Q: How does a minibinder grip a site where greasy aromatic rings lie among charged side chains? The target is a YdhG-like domain-containing protein from Bacteroidota.

Its sequence: MSKDNKWKEELDLLKSIVEQKTTLQHTIKWGIDVYTFKGHNIIGICGFKNYFGIWFYNGVFLKDPKNVFINAQEGKTKALRQWRLNSMEEIDEKTLISYIEEAIDNEKQGKRWVAEKIDNIEITGVLADALSGNDELEAAFEKLSLSKQKEYADYIIEAKREATQISRLEKIKPLIIAGKGLNDQYKK

The starting binder: MSIFERGKKKAKRIIRRPGVPRVLQIVATIYATIQLAKEEGVSPDEDNVFILKIELDSYPEEVQRKAIEKAKKYFKKAGEPFDIEILNL

The predicted pose of the binder on its target:
Amino acid sequence: MSKDNKWKEELDLLKSIVEQKTTLQHTIKWGIDVYTFKGHNIIGICGFKNYFGIWFYNGVFLKDPKNVFINAQEGKTKALRQWRLNSMEEIDEKTLISYIEEAIDNEKQGKRWVAEKIDNIEITGVLADALSGNDELEAAFEKLSLSKQKEYADYIIEAKREATQISRLEKIKPLIIAGKGLNDQYKK
Amino acid sequence: MSIFERGKKKAKRIIRRPGVPRVLQIVATIYATIQLAKEEGVSPDEDNVFILKIELDSYPEEVQRKAIEKAKKYFKKAGEPFDIEILNL
Repeated sequence: MSKDNKWKEELDLLKSIVEQKTTLQHTIKWGIDVYTFKGHNIIGICGFKNYFGIWFYNGVFLKDPKNVFINAQEGKTKALRQWRLNSMEEIDEKTLISYIEEAIDNEKQGKRWVAEKIDNIEITGVLADALSGNDELEAAFEKLSLSKQKEYADYIIEAKREATQISRLEKIKPLIIAGKGLNDQYKK
Repeated sequence: MSIFERGKKKAKRIIRRPGVPRVLQIVATIYATIQLAKEEGVSPDEDNVFILKIELDSYPEEVQRKAIEKAKKYFKKAGEPFDIEILNL
């Protein structure tokens, strides 16, 4: 969905190839053209200011023999791959169909990345309340590695009683401020 | 500072928690960016917004819905409106 329709002819060609030469079904999600197989996202097609292209939702599992994929989020997304194009002449129908067929086959085999397994640590309860109420503690906690953050979050929530959780919280506050992990106090 | 960077900063202030799920941060950033753009009568940073929308849609639908519900609660706590239709812009 490009506001200026700069890539209209190119995007129309891409959509025509996908709709005429593959079994994918078109839908719109969050204002984006998405093509699905049995309700599962396979690709998105969109235009940007300086390029247009195709997003493969599980592109990590494609072999990409033409080496066209990039990860635009600098490694923050594990499965998404982008194929960027700058002209009508760069549209390679044979390669596009081949990649889509591989993506469908991967979907049939259950080769999909489950994003919920990679979500950041959810900080809740007593620890969340303490962090939201203390800017210094929150800043120090944010500087910790995700591994150390998880150690602290797990340490608090393992306690069954809230009173114990509060006691544990008070013990870890100075460690957090010092930039240390939970187990660093045992590694002198 | 670009409208997108300002939206990202606003979203971070509204959430105010380290270790939040990335999907929640994505929803809040898209919303805050478009909201600021509308308030100021300017175009949002469409490229960065679209990239985040694509990433948002890569999550299972249930995860997306839960993230939107959580974002709504955070915006309400911060005294900010939250209109899900803005995500479709």

A: It has to cover the rings while leaving nearby polar groups with partners or water. The starting binder, our first working design, meets the site mainly through helix 3. All structures and outcomes here are computed, with each variant judged on its predicted interface rather than by measurement.

Q: Binder Glu46, in helix 3, has no steady target contact. What does Glu46→Asp do?

A: By the model, the variant is far less likely to bind and has no reliable pose. The contacts don't explain why.

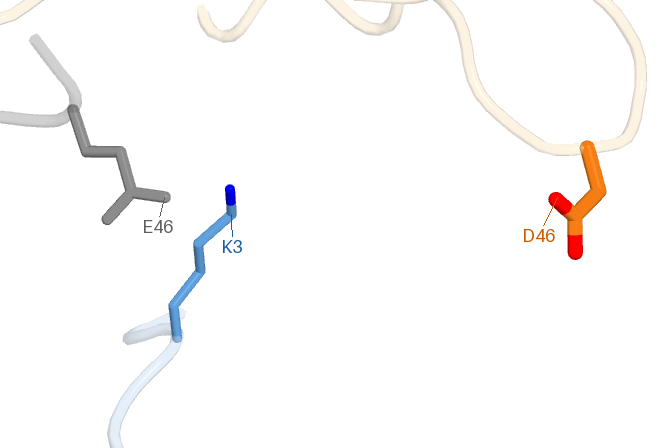
Glu46→Asp overlaid on the earlier pose near target Lys3, with the old side chain gray, the new one orange and target residues blue. In every panel, a dashed line is a polar contact in that particular model; the discussion ignores those that don't recur across predictions.

Q: Asp57, in helix 3, touches target Lys29 and Trp30 and hydrogen-bonds to Asn41 and Tyr57. What about Asp57→Asn?

A: Predicted binding becomes far less likely, with no dependable placement. Perhaps the amide gives up attraction to target Lys29 without adding nonpolar contact in return.

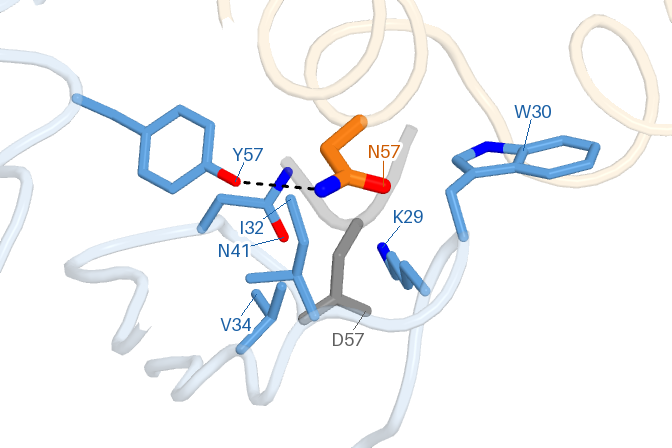
Asp57→Asn among target Lys29, Trp30, Asn41 and Tyr57.

Q: And Asn88→Lys in helix 5, where the asparagine grazes target Trp30 and Gly31?

A: The model finds binding far less likely and cannot place the binder with confidence. Repulsion from target Lys29 is one tentative explanation.

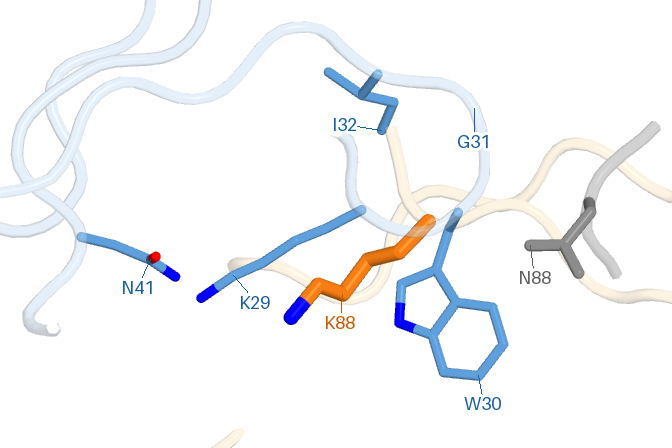
Asn88→Lys overlaid on the earlier pose near target Lys29, Trp30 and Gly31.

Q: Val63, in helix 4, just brushes target Glu116. How does Val63→Ile fare?

A: It is far less likely to bind, by the model, and its pose is uncertain. So faint a contact offers no clear reason.

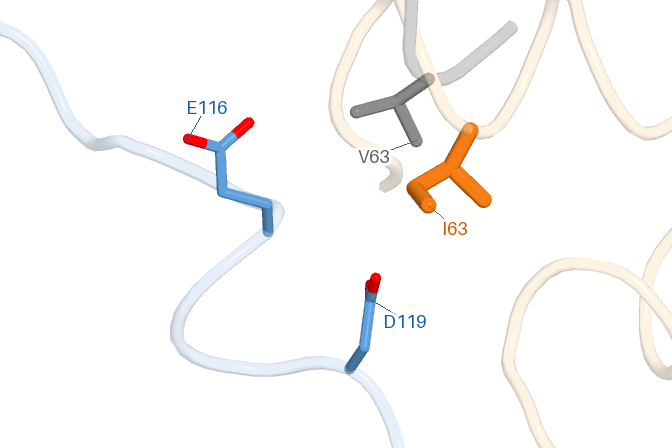
Val63→Ile overlaid on the earlier pose near target Glu116 and Asp119.

Q: Its neighbor Gln64 hydrogen-bonds to target Trp30. What follows from Gln64→Trp?

A: The predicted chance of binding falls sharply, and no convincing pose emerges. The bulky ring may sacrifice that bond and crowd the target's tryptophan.

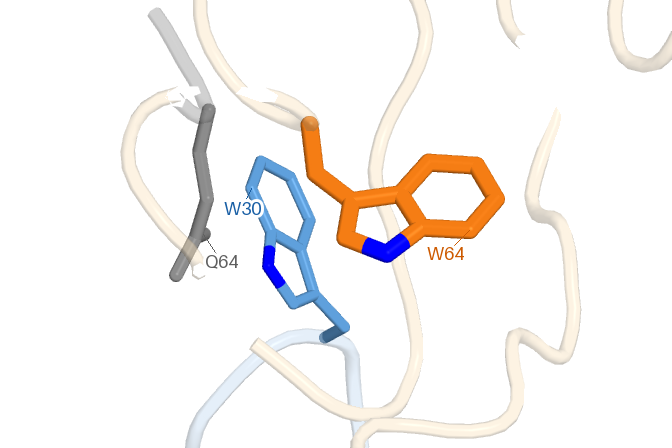
Gln64→Trp overlaid on the earlier pose beside target Trp30.

Q: Phe50, in helix 3, rests against target Met1 and Phe48. What about Phe50→Lys?

A: This variant is more likely to bind, by the model, and becomes the working design. Lysine still touches target Phe48, adding a salt bridge to Asp4 and a hydrogen bond to the Gly47 backbone. The pose shifts, and binder Asp47 meets target Lys49. Lysine probably suits this spot because its carbon stem covers the ring while its charged tip reaches polar partners.

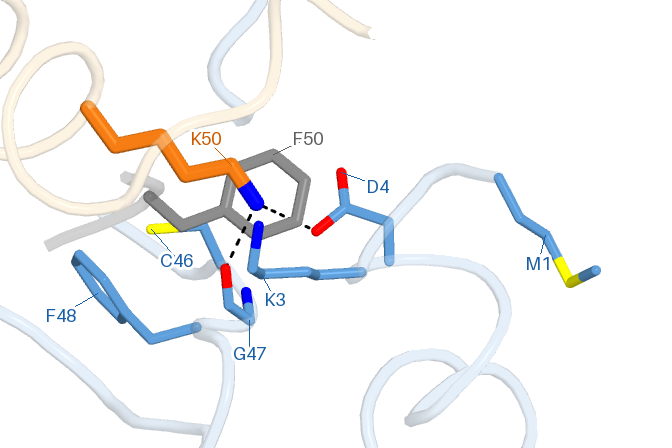
Phe50→Lys with target Met1, Asp4, Gly47 and Phe48.

Q: Glu55, in helix 3, now hydrogen-bonds to target Gln73 and touches Thr77. What does Glu55→Asn do?

A: Binding is far less likely in the prediction, which leaves the pose unresolved. The shorter asparagine may miss those partners, and it is generally less at home in helices.

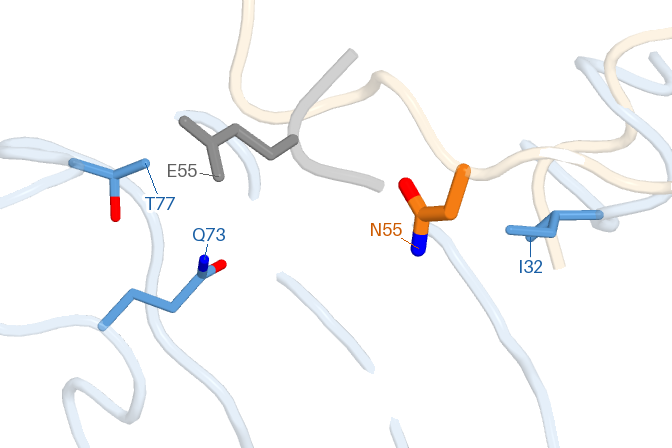
Glu55→Asn overlaid on the earlier pose near target Gln73 and Thr77.

Q: Leu87, in helix 5, lies against target Trp30. And Leu87→Phe?

A: The modelled likelihood of binding is about the same, so leucine stays. Phenylalanine also touches target Trp30. Added packing elsewhere, on target Ile118 and Trp30, may offset a lost salt bridge between binder Lys12 and target Glu142.

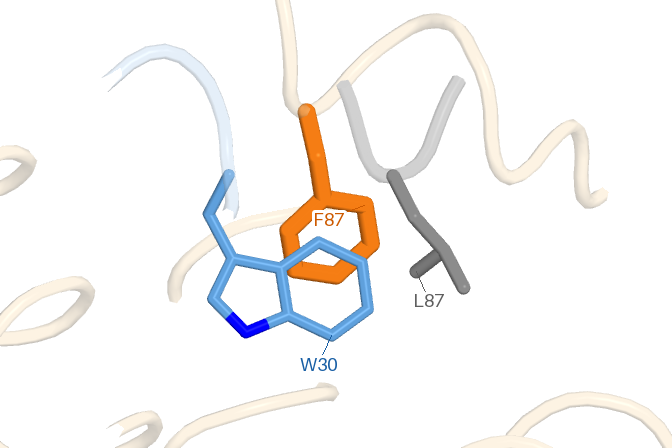
Leu87→Phe beside target Trp30.

Q: Asp47, in helix 3, touches target Phe48 and Lys49, hydrogen-bonding to the latter's backbone. What about Asp47→Tyr?

A: By the model, it is less likely to bind. In a shifted pose, tyrosine meets target Phe48 and Tyr51 and hydrogen-bonds to Arg84. These apparently fail to make up for the backbone bond.

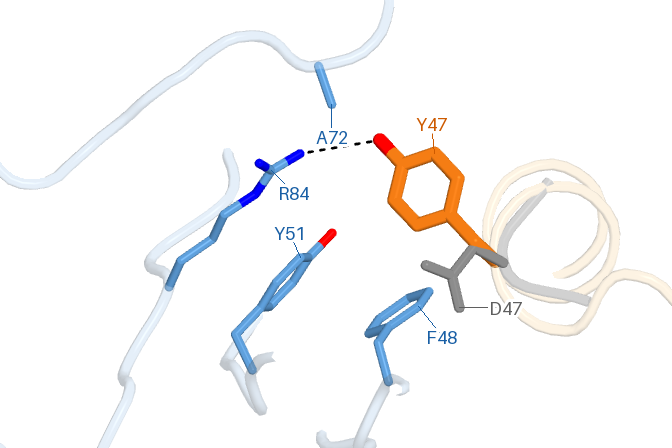
Asp47→Tyr near target Phe48, Tyr51 and Arg84, with the old binder overlaid on the new pose.

Q: And Asp47→Trp, starting from those same contacts?

A: Predicted binding is again less likely. Tryptophan touches target Lys3, Phe48 and Lys49 without the backbone bond, the pose moves, and binder Lys12 loses its bridge to target Glu142. Both changes suggest that a small hydrogen-bonding group fits here better than a large ring.

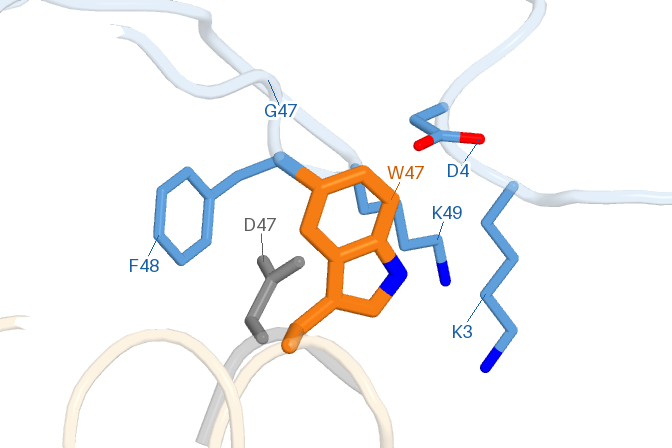
Asp47→Trp with target Lys3, Phe48 and Lys49.

Q: Ser43 sits in a binder loop without a lasting target contact. How does Ser43→Val fare?

A: The model sees little difference in the chance of binding, and serine stays. Valine reaches target Met1, while binder Asp57 loses a salt bridge to target Lys29, possibly an even trade.

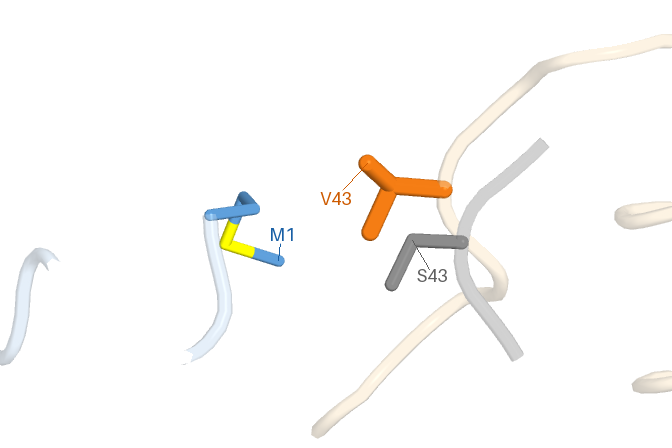
Ser43→Val beside target Met1.

Q: Ile54, in helix 3, nestles against target Trp55, Tyr57 and Leu80. What does Ile54→Lys do?

A: It makes binding far less likely, by the model. The pose shifts, lysine meets target Ile32, Gly44 and Trp55, and binder Lys12 loses its bridge to target Glu142. The likely cost is burying a charge in a nonpolar patch.

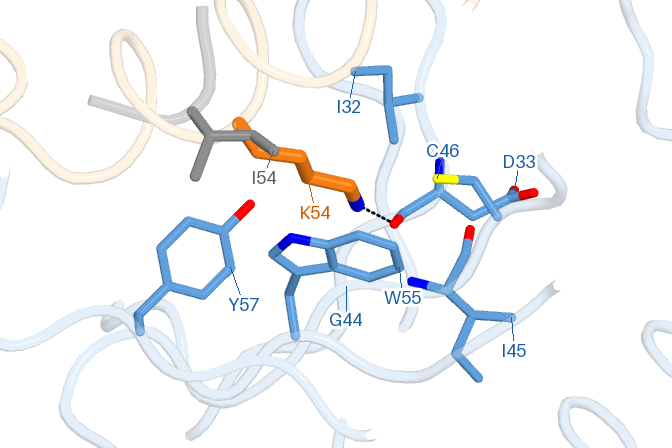
Ile54→Lys among target Ile32, Gly44, Trp55 and Tyr57.

Q: Binder Asp57 currently forms a salt bridge with target Lys29 and hydrogen bonds with Asn41 and Tyr57. What about Asp57→Leu?

A: The model rates this variant more likely to bind, and the change joins Lys50 in the working design. Leucine lies against target Lys29, Trp30, Ile32 and Tyr57, and its backbone keeps the bond to Asn41. Elsewhere, binder Pro18, Val63 and Ile84 gain contacts. Since asparagine also removed the charge, though in an earlier design, the benefit probably comes from nonpolar packing.

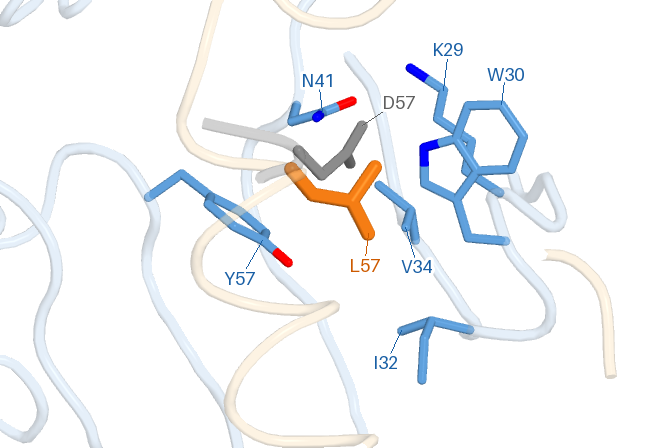
Asp57→Leu among target Lys29, Trp30, Ile32, Asn41 and Tyr57.

Q: Gly19, in a binder loop, skims target Ile121, Glu122 and Ile123. And Gly19→Lys?

A: Binding is predicted to be about as likely, so glycine stays. The pose shifts, with lysine only grazing target Glu142 and Lys143. Binder Arg17 and Lys66 gain salt bridges while Lys12 loses one and Pro18 loses packing, which may balance out.

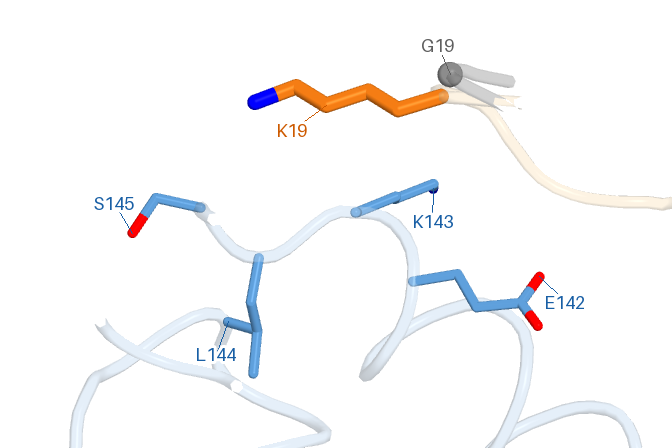
Gly19→Lys near target Glu142 and Lys143, with the old binder overlaid on the new pose.

Q: Lys9, in helix 1, scarcely reaches target Asp135. What follows from Lys9→Gln?

A: The computed chance of binding holds roughly steady, and the change is not kept. Glutamine finds no stable partner, and binder Val63 slips off target Ile118. Lys9 probably contributes little.

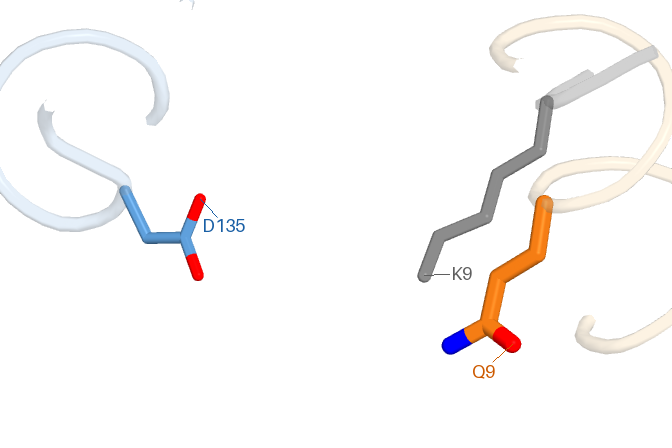
Lys9→Gln near target Asp135.

Q: Binder Leu87 still rests on target Trp30. What does Leu87→Tyr do?

A: That variant is less likely to bind, by the model. Tyrosine keeps the contact and binder Ile54 gains others, but binder Lys12, Pro18 and Glu46 lose theirs with target Glu138, Ala128 and Lys3. Phenylalanine was tolerated, so the hydroxyl may be responsible, although the working design has changed since.

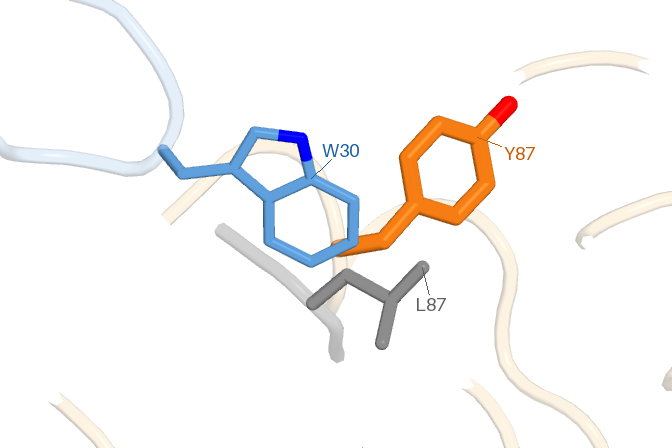
Leu87→Tyr beside target Trp30, with the old binder overlaid on the new pose.

Q: Pro21, in a binder loop, touches target Ile118. How does Pro21→Glu fare?

A: The model finds it about equally likely to bind, so proline stays. Glutamate touches target Asn120 instead, and binder Val63 loses contact with target Ile118. This edge of the interface seems tolerant.

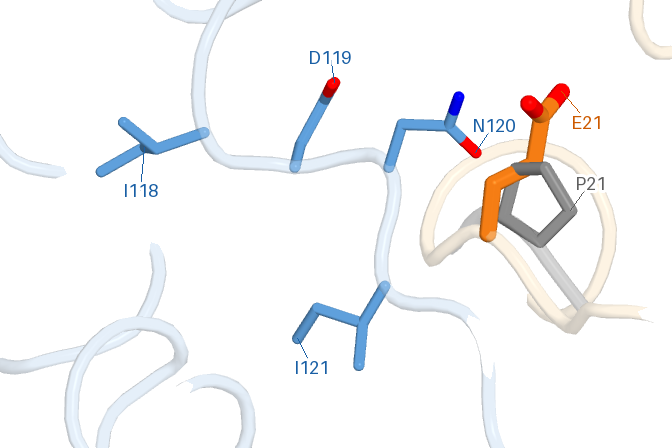
Pro21→Glu near target Ile118 and Asn120.

Q: Which design comes out best overall?

A: The one carrying Phe50→Lys and Asp57→Leu. By the model, it is far more likely to bind than the start, and its interface is confidently predicted.

Its sequence: MSIFERGKKKAKRIIRRPGVPRVLQIVATIYATIQLAKEEGVSPDEDNVKILKIELLSYPEEVQRKAIEKAKKYFKKAGEPFDIEILNL

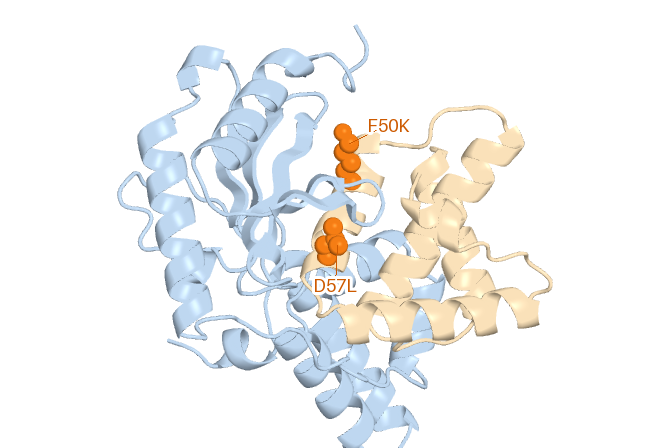
The whole final complex, with the target pale blue, the binder pale orange, and binder Lys50 and Leu57 as orange spheres.

Q: What does this target want from a binder?

A: The predictions favor a nonpolar center on helix 3, with Ile54 against target Phe48, Trp55, Tyr57 and Leu80, and Leu57 against target Trp30, Ile32 and Tyr57. Target Trp30 is further enclosed by binder Lys53, Leu56, Ile68, Ile84 and Leu87, and hydrogen-bonds with binder Gln64.

Around that center, they favor polar side chains of suitable reach: a long Lys50 for the target's Gly47 backbone, a compact Asp47 for its Lys49 backbone, and Glu55 beside its Gln73 and Thr77. Binder positions 9, 19, 21 and 43 tolerate the changes tried.

On the binder, the predictions argue against a charge at 54, large rings at 47 or 64, asparagine at 55 or 57, and tyrosine at 87. They also favor keeping Glu46, Val63 and Asn88, a reminder that a residue with little target contact is not necessarily free to change.